Biochemist: The target is a rhodanese-related sulfurtransferase from Marinobacter, possibly just one domain, and the binder is a nanobody, numbered sequentially.

Target: MEQVITKKVQPEQVHERVAAGAVLVDVREHDYYSRFHLPEAINISVRAINLQAPDVLTDRDQEIICYCNGGTRGPRAAKALMELGYRNVAVLDGGLRRSMSMFEGQ

Starting nanobody: QVQLQESGGGLVQAGGSLRLSCAASGQIDSNFAIGWFRQAPGKEREFVALIVLSDNSTYYADSVQGRFTISRDNAETTVYLQMNSLKPEDTAVYYCAAVDIPKATLRNLFPYWGQGTQVTVSS

Predicted complex (target, then binder):
Amino acid sequence: MEQVITKKVQPEQVHERVAAGAVLVDVREHDYYSRFHLPEAINISVRAINLQAPDVLTDRDQEIICYCNGGTRGPRAAKALMELGYRNVAVLDGGLRRSMSMFEGQ
Amino acid sequence: QVQLQESGGGLVQAGGSLRLSCAASGQIDSNFAIGWFRQAPGKEREFVALIVLSDNSTYYADSVQGRFTISRDNAETTVYLQMNSLKPEDTAVYYCAAVDIPKATLRNLFPYWGQGTQVTVSS
């Protein structure tokens, strides 16, 4: 069985990566996304990756950072994106919940 | 401007309960989320719970799921954290924080913070 080991981005890195052009993708179902999500994130649920990603994520070389609530669905979404030909895919370590605890500014 | 004031901290025995309050004032509306964070000595600040004011949806850290409940008083902008089955590991300074969700940024996800209230759980 192939074990999917996906590149991880730490919460404190996300701001810089998005500023440099990475797309932040919330892979939770839309109801969760609409209630609260990381700023600048778009929503493509893990189940909809094969259908929706090609129309929304048109650059196969763009860095994509996937996240879910705690990090269990992120690797599945990243694998699906890589199978569609996206060459630069990472998962946000600890998902939304850890990101809310890690911030640099005030 | 938004101002947050925590209250309700104190000393409690393991297994006990405590209720924290966060009084929010200023320019706060239903677009806000208000939450609780905590920081134990020598540890990084960690997320505890969040309530979204538009629909009262809630989120919890895994470590408190099932033991803590966040809620609010609709008549006032006061958010509560009911803490049950307390453990010594819950000992920390608890902070209330808020964000105007449409204005949130990755650099400053929660711009508004209270001064904190100490919770000490003895064994």

How does it sit?

Structural biologist: Every structure and outcome here is a prediction, with no measured affinity behind it. The nanobody's L106, in CDR3, nestles among target V14, H15, V18, L24 and P39. Its A33, L50 and I101 gather around target F36, while its F37, F47, L109 and F110 meet target M100. Framework D62 forms a salt bridge with target R97.

Biochemist: Taking each nanobody substitution against the best design so far, our template, what does N108Q in CDR3 do?

Structural biologist: N108 only grazes target G105. This candidate ranks higher and becomes the template. Glutamine lies against target F103 and E104 and hydrogen-bonds to the E104 backbone, probably thanks to its extra reach.

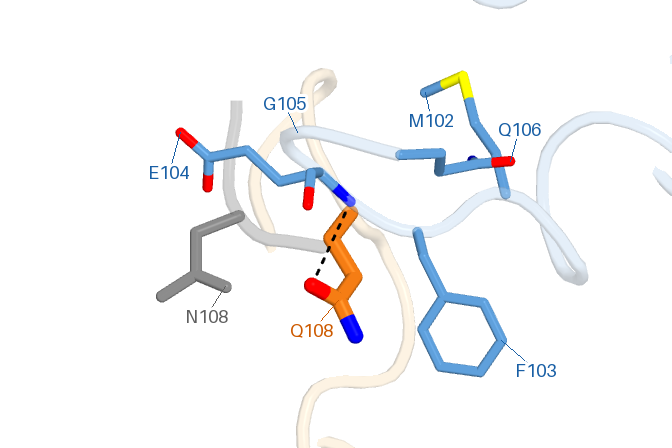
N108Q beside target F103 and E104, with the old side chain gray, the new one orange and target residues blue. Only one of the repeated predictions is pictured each time, with dashes for its possible hydrogen bonds; the text goes by what most predictions agree on, which may be fewer bonds.

Biochemist: And L109M, where leucine touches target F36, L38, P39 and M100?

Structural biologist: The ranking holds level, so leucine stays. Methionine keeps those partners, suggesting either greasy side chain fits.

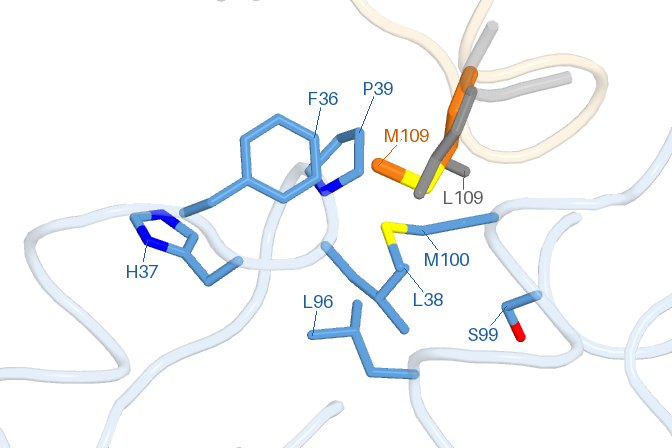
L109M with target F36, L38, P39 and M100.

Biochemist: What about L106F, in the pocket around target V14, V18 and L24?

Structural biologist: It ranks far lower. No reliable placement emerges, perhaps because the ring is too bulky for that pocket.

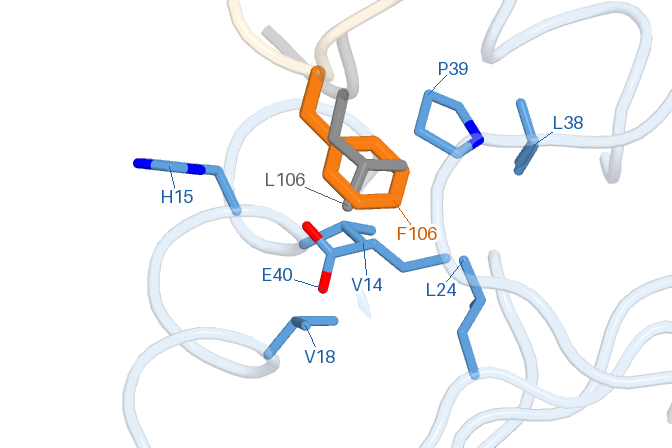
L106F with target V14, H15, V18 and L24.

Biochemist: Neighboring R107 hydrogen-bonds to target H15 and pairs with target E104. How does R107Q fare?

Structural biologist: About the same, and arginine remains. Glutamine keeps the H15 bond but loses the salt bridge, which therefore seems dispensable.

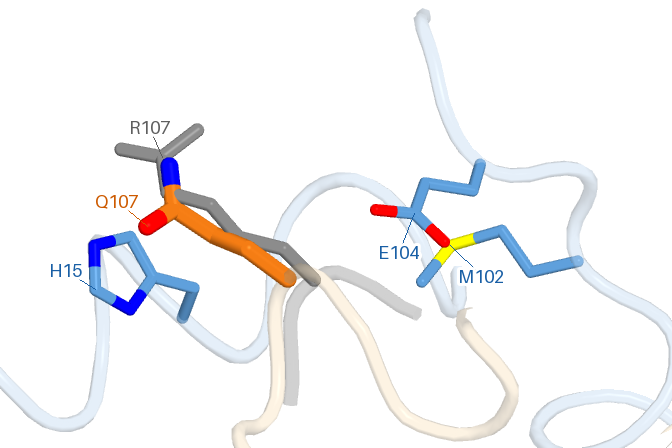
R107Q with target H15 and E104.

Biochemist: Suppose that pocket leucine becomes its isomer, L106I?

Structural biologist: That ranks lower. Isoleucine retains target V14, H15, V18 and P39 but trades L24 for E40. Branching near the backbone probably keeps it from seating as deeply.

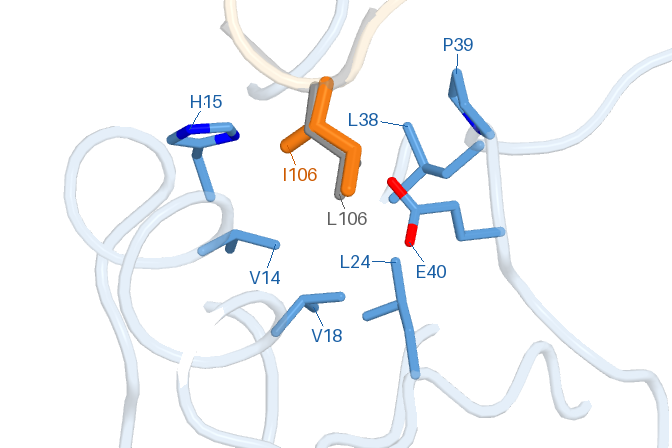
L106I with target V14, V18, L24 and E40.

Biochemist: V99 in CDR3 just brushes target F36. What happens with V99I?

Structural biologist: The candidate ranks lower. Isoleucine does press against F36, but the nanobody's A33 loses that ring and its Q108 loosens from target E104. The added bulk may displace existing contacts.

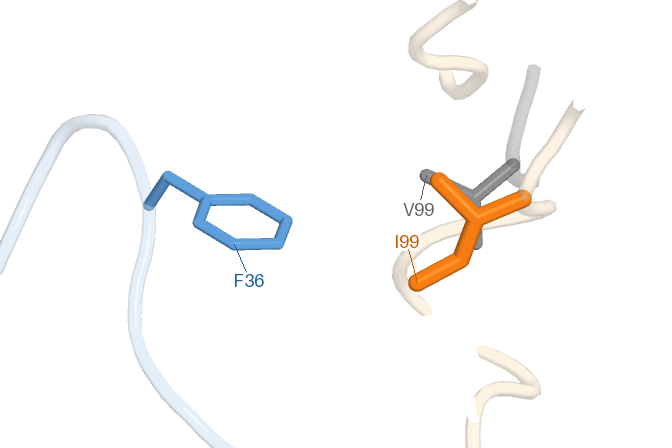
V99I beside target F36.

Biochemist: How about I101Y, T105I and L109Q together in CDR3?

Structural biologist: I101 touches target F36, T105 skims target P39, and L109 spans both plus L38 and M100. The combination ranks far lower, with no trustworthy pose. Polar glutamine on that greasy patch is a suspect, but the effects cannot be separated.

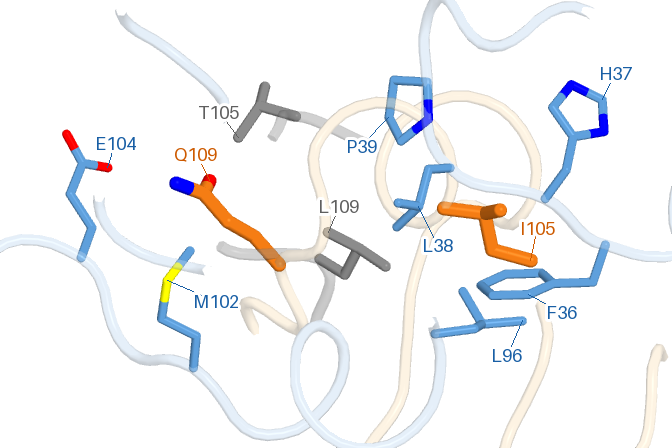
L109Q and T105I laid onto the earlier pose, near target F36, L38 and P39.

Biochemist: And V99T, Q108R and F110Y?

Structural biologist: V99 grazes target F36, Q108 holds target F103 and E104, and F110 rests on target F36 and M100. This set ranks far lower and cannot be placed with confidence. Hydroxyls near nonpolar surface may be costly, though no single substitution is isolated.

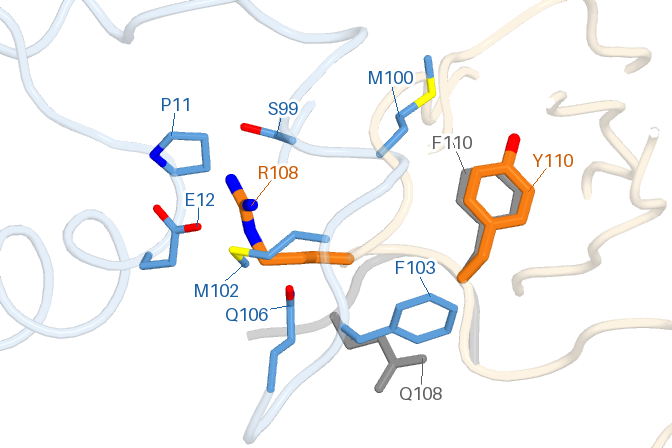
Q108R and F110Y laid onto the earlier pose, near target M100, M102 and F103.

Biochemist: In CDR2, Y59 leans on target Y32, R35 and F36 and hydrogen-bonds to the Y32 backbone. What of Y59Q?

Structural biologist: It ranks higher, giving a new template. Glutamine makes only glancing contact with target R28, N69, L96 and R97, so the contacts don't explain the gain.

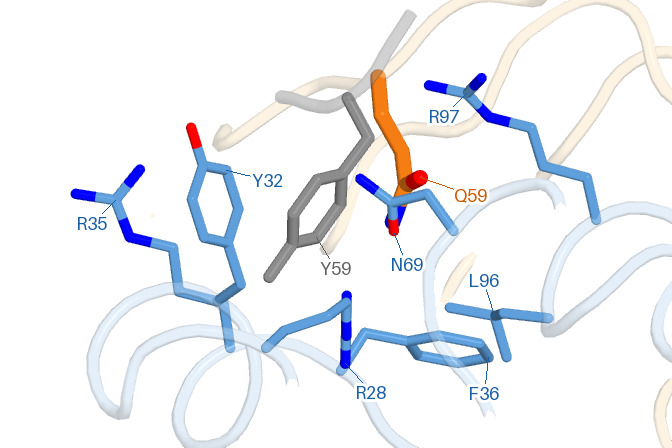
Y59Q with target Y32, R35, F36 and N69.

Biochemist: What if L50I and S57W in CDR2 come with Q108F?

Structural biologist: L50 touches target F36, S57 hardly reaches target R35, and Q108 sits on target F103 and E104. This candidate ranks higher, and all its substitutions carry forward. I50 keeps F36, W57 covers target Y32 and R35, and F108 gives up the backbone bond but adds target M102. The nanobody's D55 also gains a salt bridge to R35. Broader aromatic coverage plausibly helps, but the credit belongs to the set.

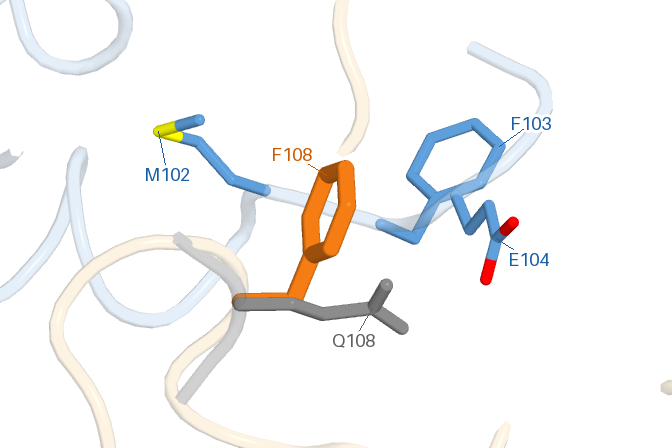
Q108F with target M102, F103 and E104.

Biochemist: What about T105N, where threonine skims target P39?

Structural biologist: The ranking hardly moves, so threonine stays. Asparagine is just as peripheral, which probably explains it.

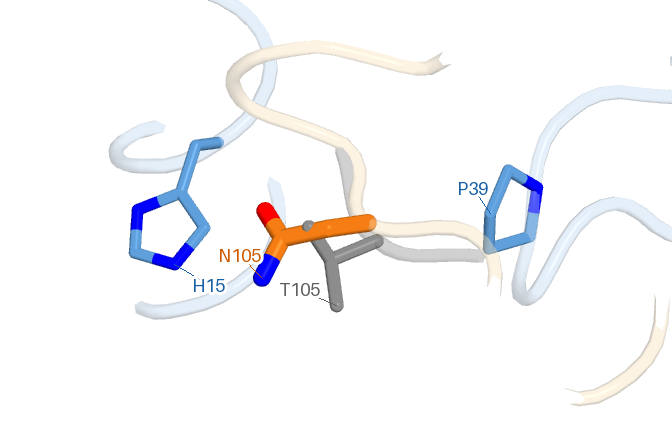
T105N near target H15 and P39.

Biochemist: And F110Y alone, at the ring resting on target F36 and M100?

Structural biologist: It ranks far lower. Tyrosine keeps M100 but loses F36, as do the nanobody's V99 and L109, and its F108 leaves target M102. The hydroxyl seems to disrupt a tight nonpolar cluster, and may also have hurt the earlier combination.

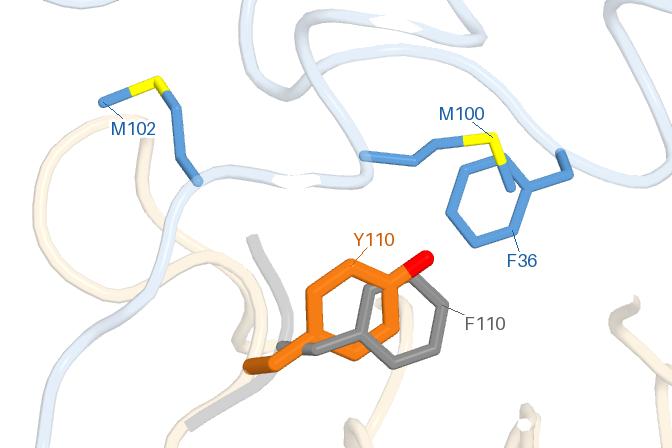
F110Y with target F36, M100 and M102.

Biochemist: I50 also lies against target F36. How does I50E do?

Structural biologist: It ranks far lower, yielding no dependable pose. Burying a carboxylate against that ring would likely cost hydration with little in return.

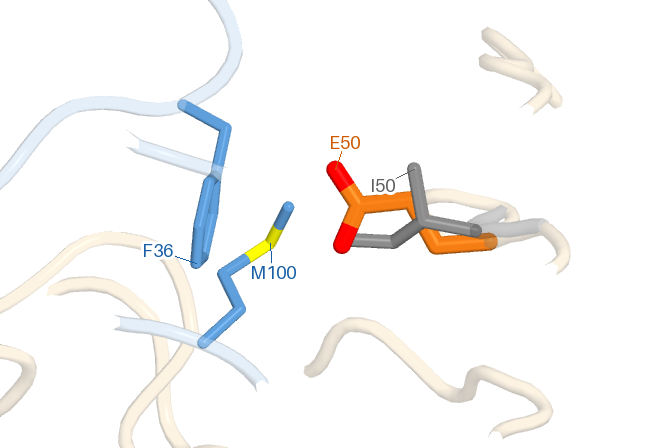
I50E laid onto the earlier pose, near target F36 and M100.

Biochemist: What do V99I, L106M and R107S do together?

Structural biologist: V99 now contacts target F36, L106 fills its pocket, and R107 lies along target H15. The candidate ranks far lower. Methionine misses target V18 and L24, serine leaves H15, and the nanobody's A33 again loses F36. Poorer pocket filling may contribute, but V99I has already ranked lower alone.

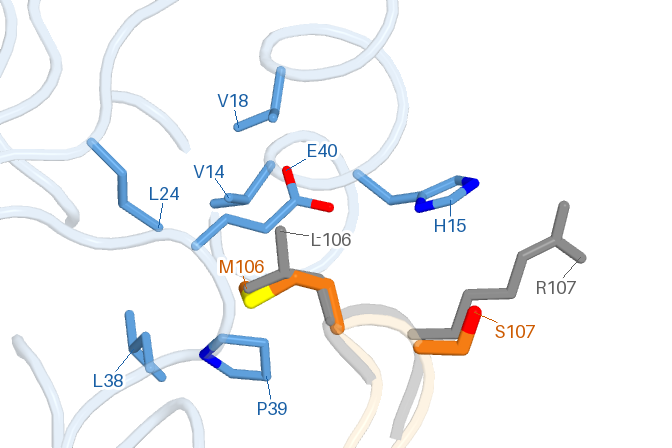
L106M and R107S with target H15, V18 and L24.

Biochemist: And A104K, T105Y and F108L?

Structural biologist: A104 and T105 brush target P39, while F108 covers target M102, F103 and E104. Together they rank far lower. Lysine and tyrosine stay peripheral, leucine keeps only E104, and the bridge from the nanobody's D62 to target R97 disappears. Losing the ring at 108 may matter, though this candidate cannot establish that.

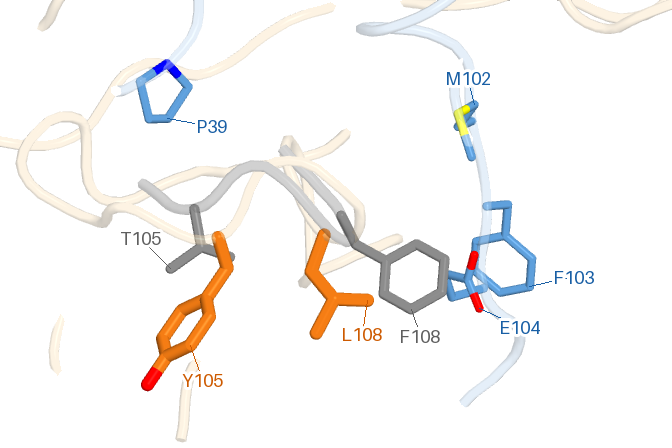
F108L and T105Y with target P39, M102, F103 and E104.

Biochemist: What about A104I, at that light contact with target P39?

Structural biologist: It ranks about even, and alanine stays. Isoleucine engages target F36 and P39, but the nanobody's L109 loses P39, so the changes may cancel.

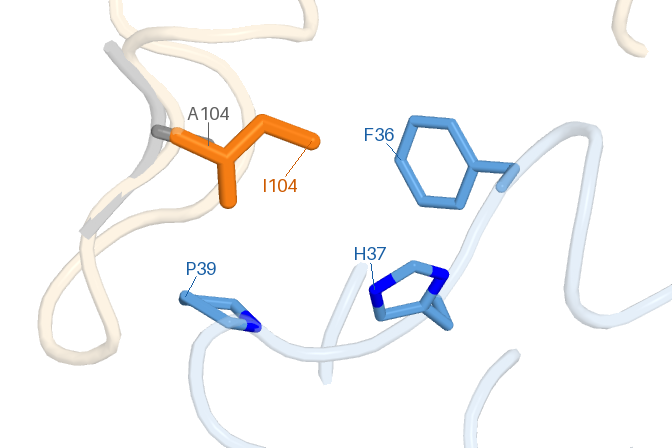
A104I with target F36, H37 and P39.

Biochemist: In CDR1, A33 touches target F36. Does A33V matter?

Structural biologist: The rank is essentially unchanged, and so is the template. Valine keeps F36, suggesting room for a little more bulk.

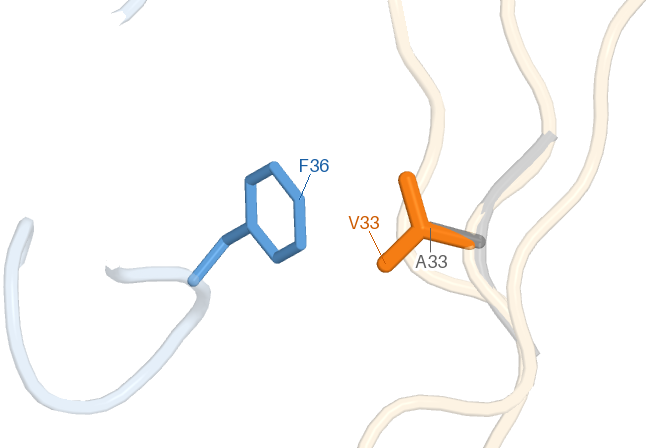
A33V beside target F36.

Biochemist: And A104W, replacing the alanine that grazes target P39?

Structural biologist: This one ranks lower. Tryptophan spreads over target F36, H37 and P39, so lack of contact isn't the explanation. It may simply be too large for this spot.

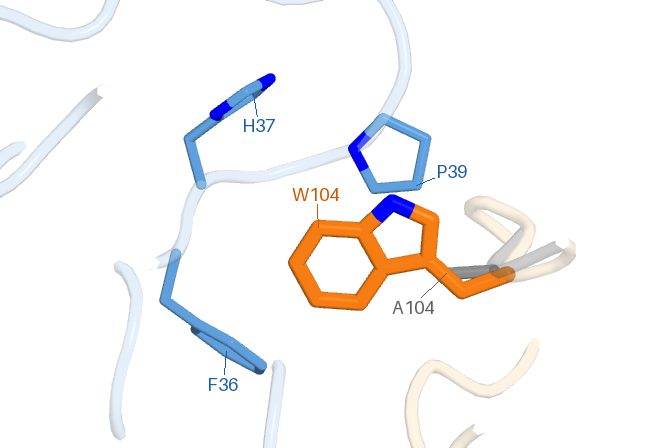
A104W with target F36, H37 and P39.

Biochemist: Which design comes out best overall?

Structural biologist: The one carrying L50I, S57W, Y59Q and N108F, the last reached by way of glutamine. It ranks far higher than the start, with a confidently predicted interface.

Final nanobody: QVQLQESGGGLVQAGGSLRLSCAASGQIDSNFAIGWFRQAPGKEREFVAIIVLSDNWTQYADSVQGRFTISRDNAETTVYLQMNSLKPEDTAVYYCAAVDIPKATLRFLFPYWGQGTQVTVSS

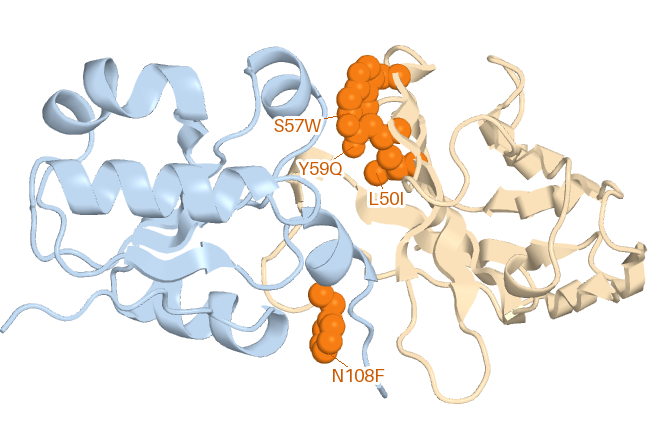
The final complex, with the target pale blue, the nanobody pale orange and side chains differing from the start as orange spheres.

Biochemist: So what does this target want from a binder?

Structural biologist: The predictions favor a closely fitted nonpolar core. On the nanobody, that means leucine at 106 for the target's V14, V18 and L24 pocket, phenylalanine at 110 against target F36 and M100, and leucine or methionine at 109. Target F36 is also well served by an aliphatic residue at nanobody position 50, valine at 99 and a small residue at 33.

Around that core, they favor glutamine over tyrosine at 59 and, as a set with I50, aromatics at 57 and 108 covering target Y32 and R35 and target M102 to E104. The nanobody's E44, D55 and D62 pair with target R98, R35 and R97 respectively, though none is tested by substitution. Nanobody positions 105 and 107 tolerate a modest polar swap.

The things to avoid are a negative charge at 50, a hydroxyl at 110, reshaping leucine 106, isoleucine at 99 and a large ring at 104. Added contact alone does not reliably raise the rank.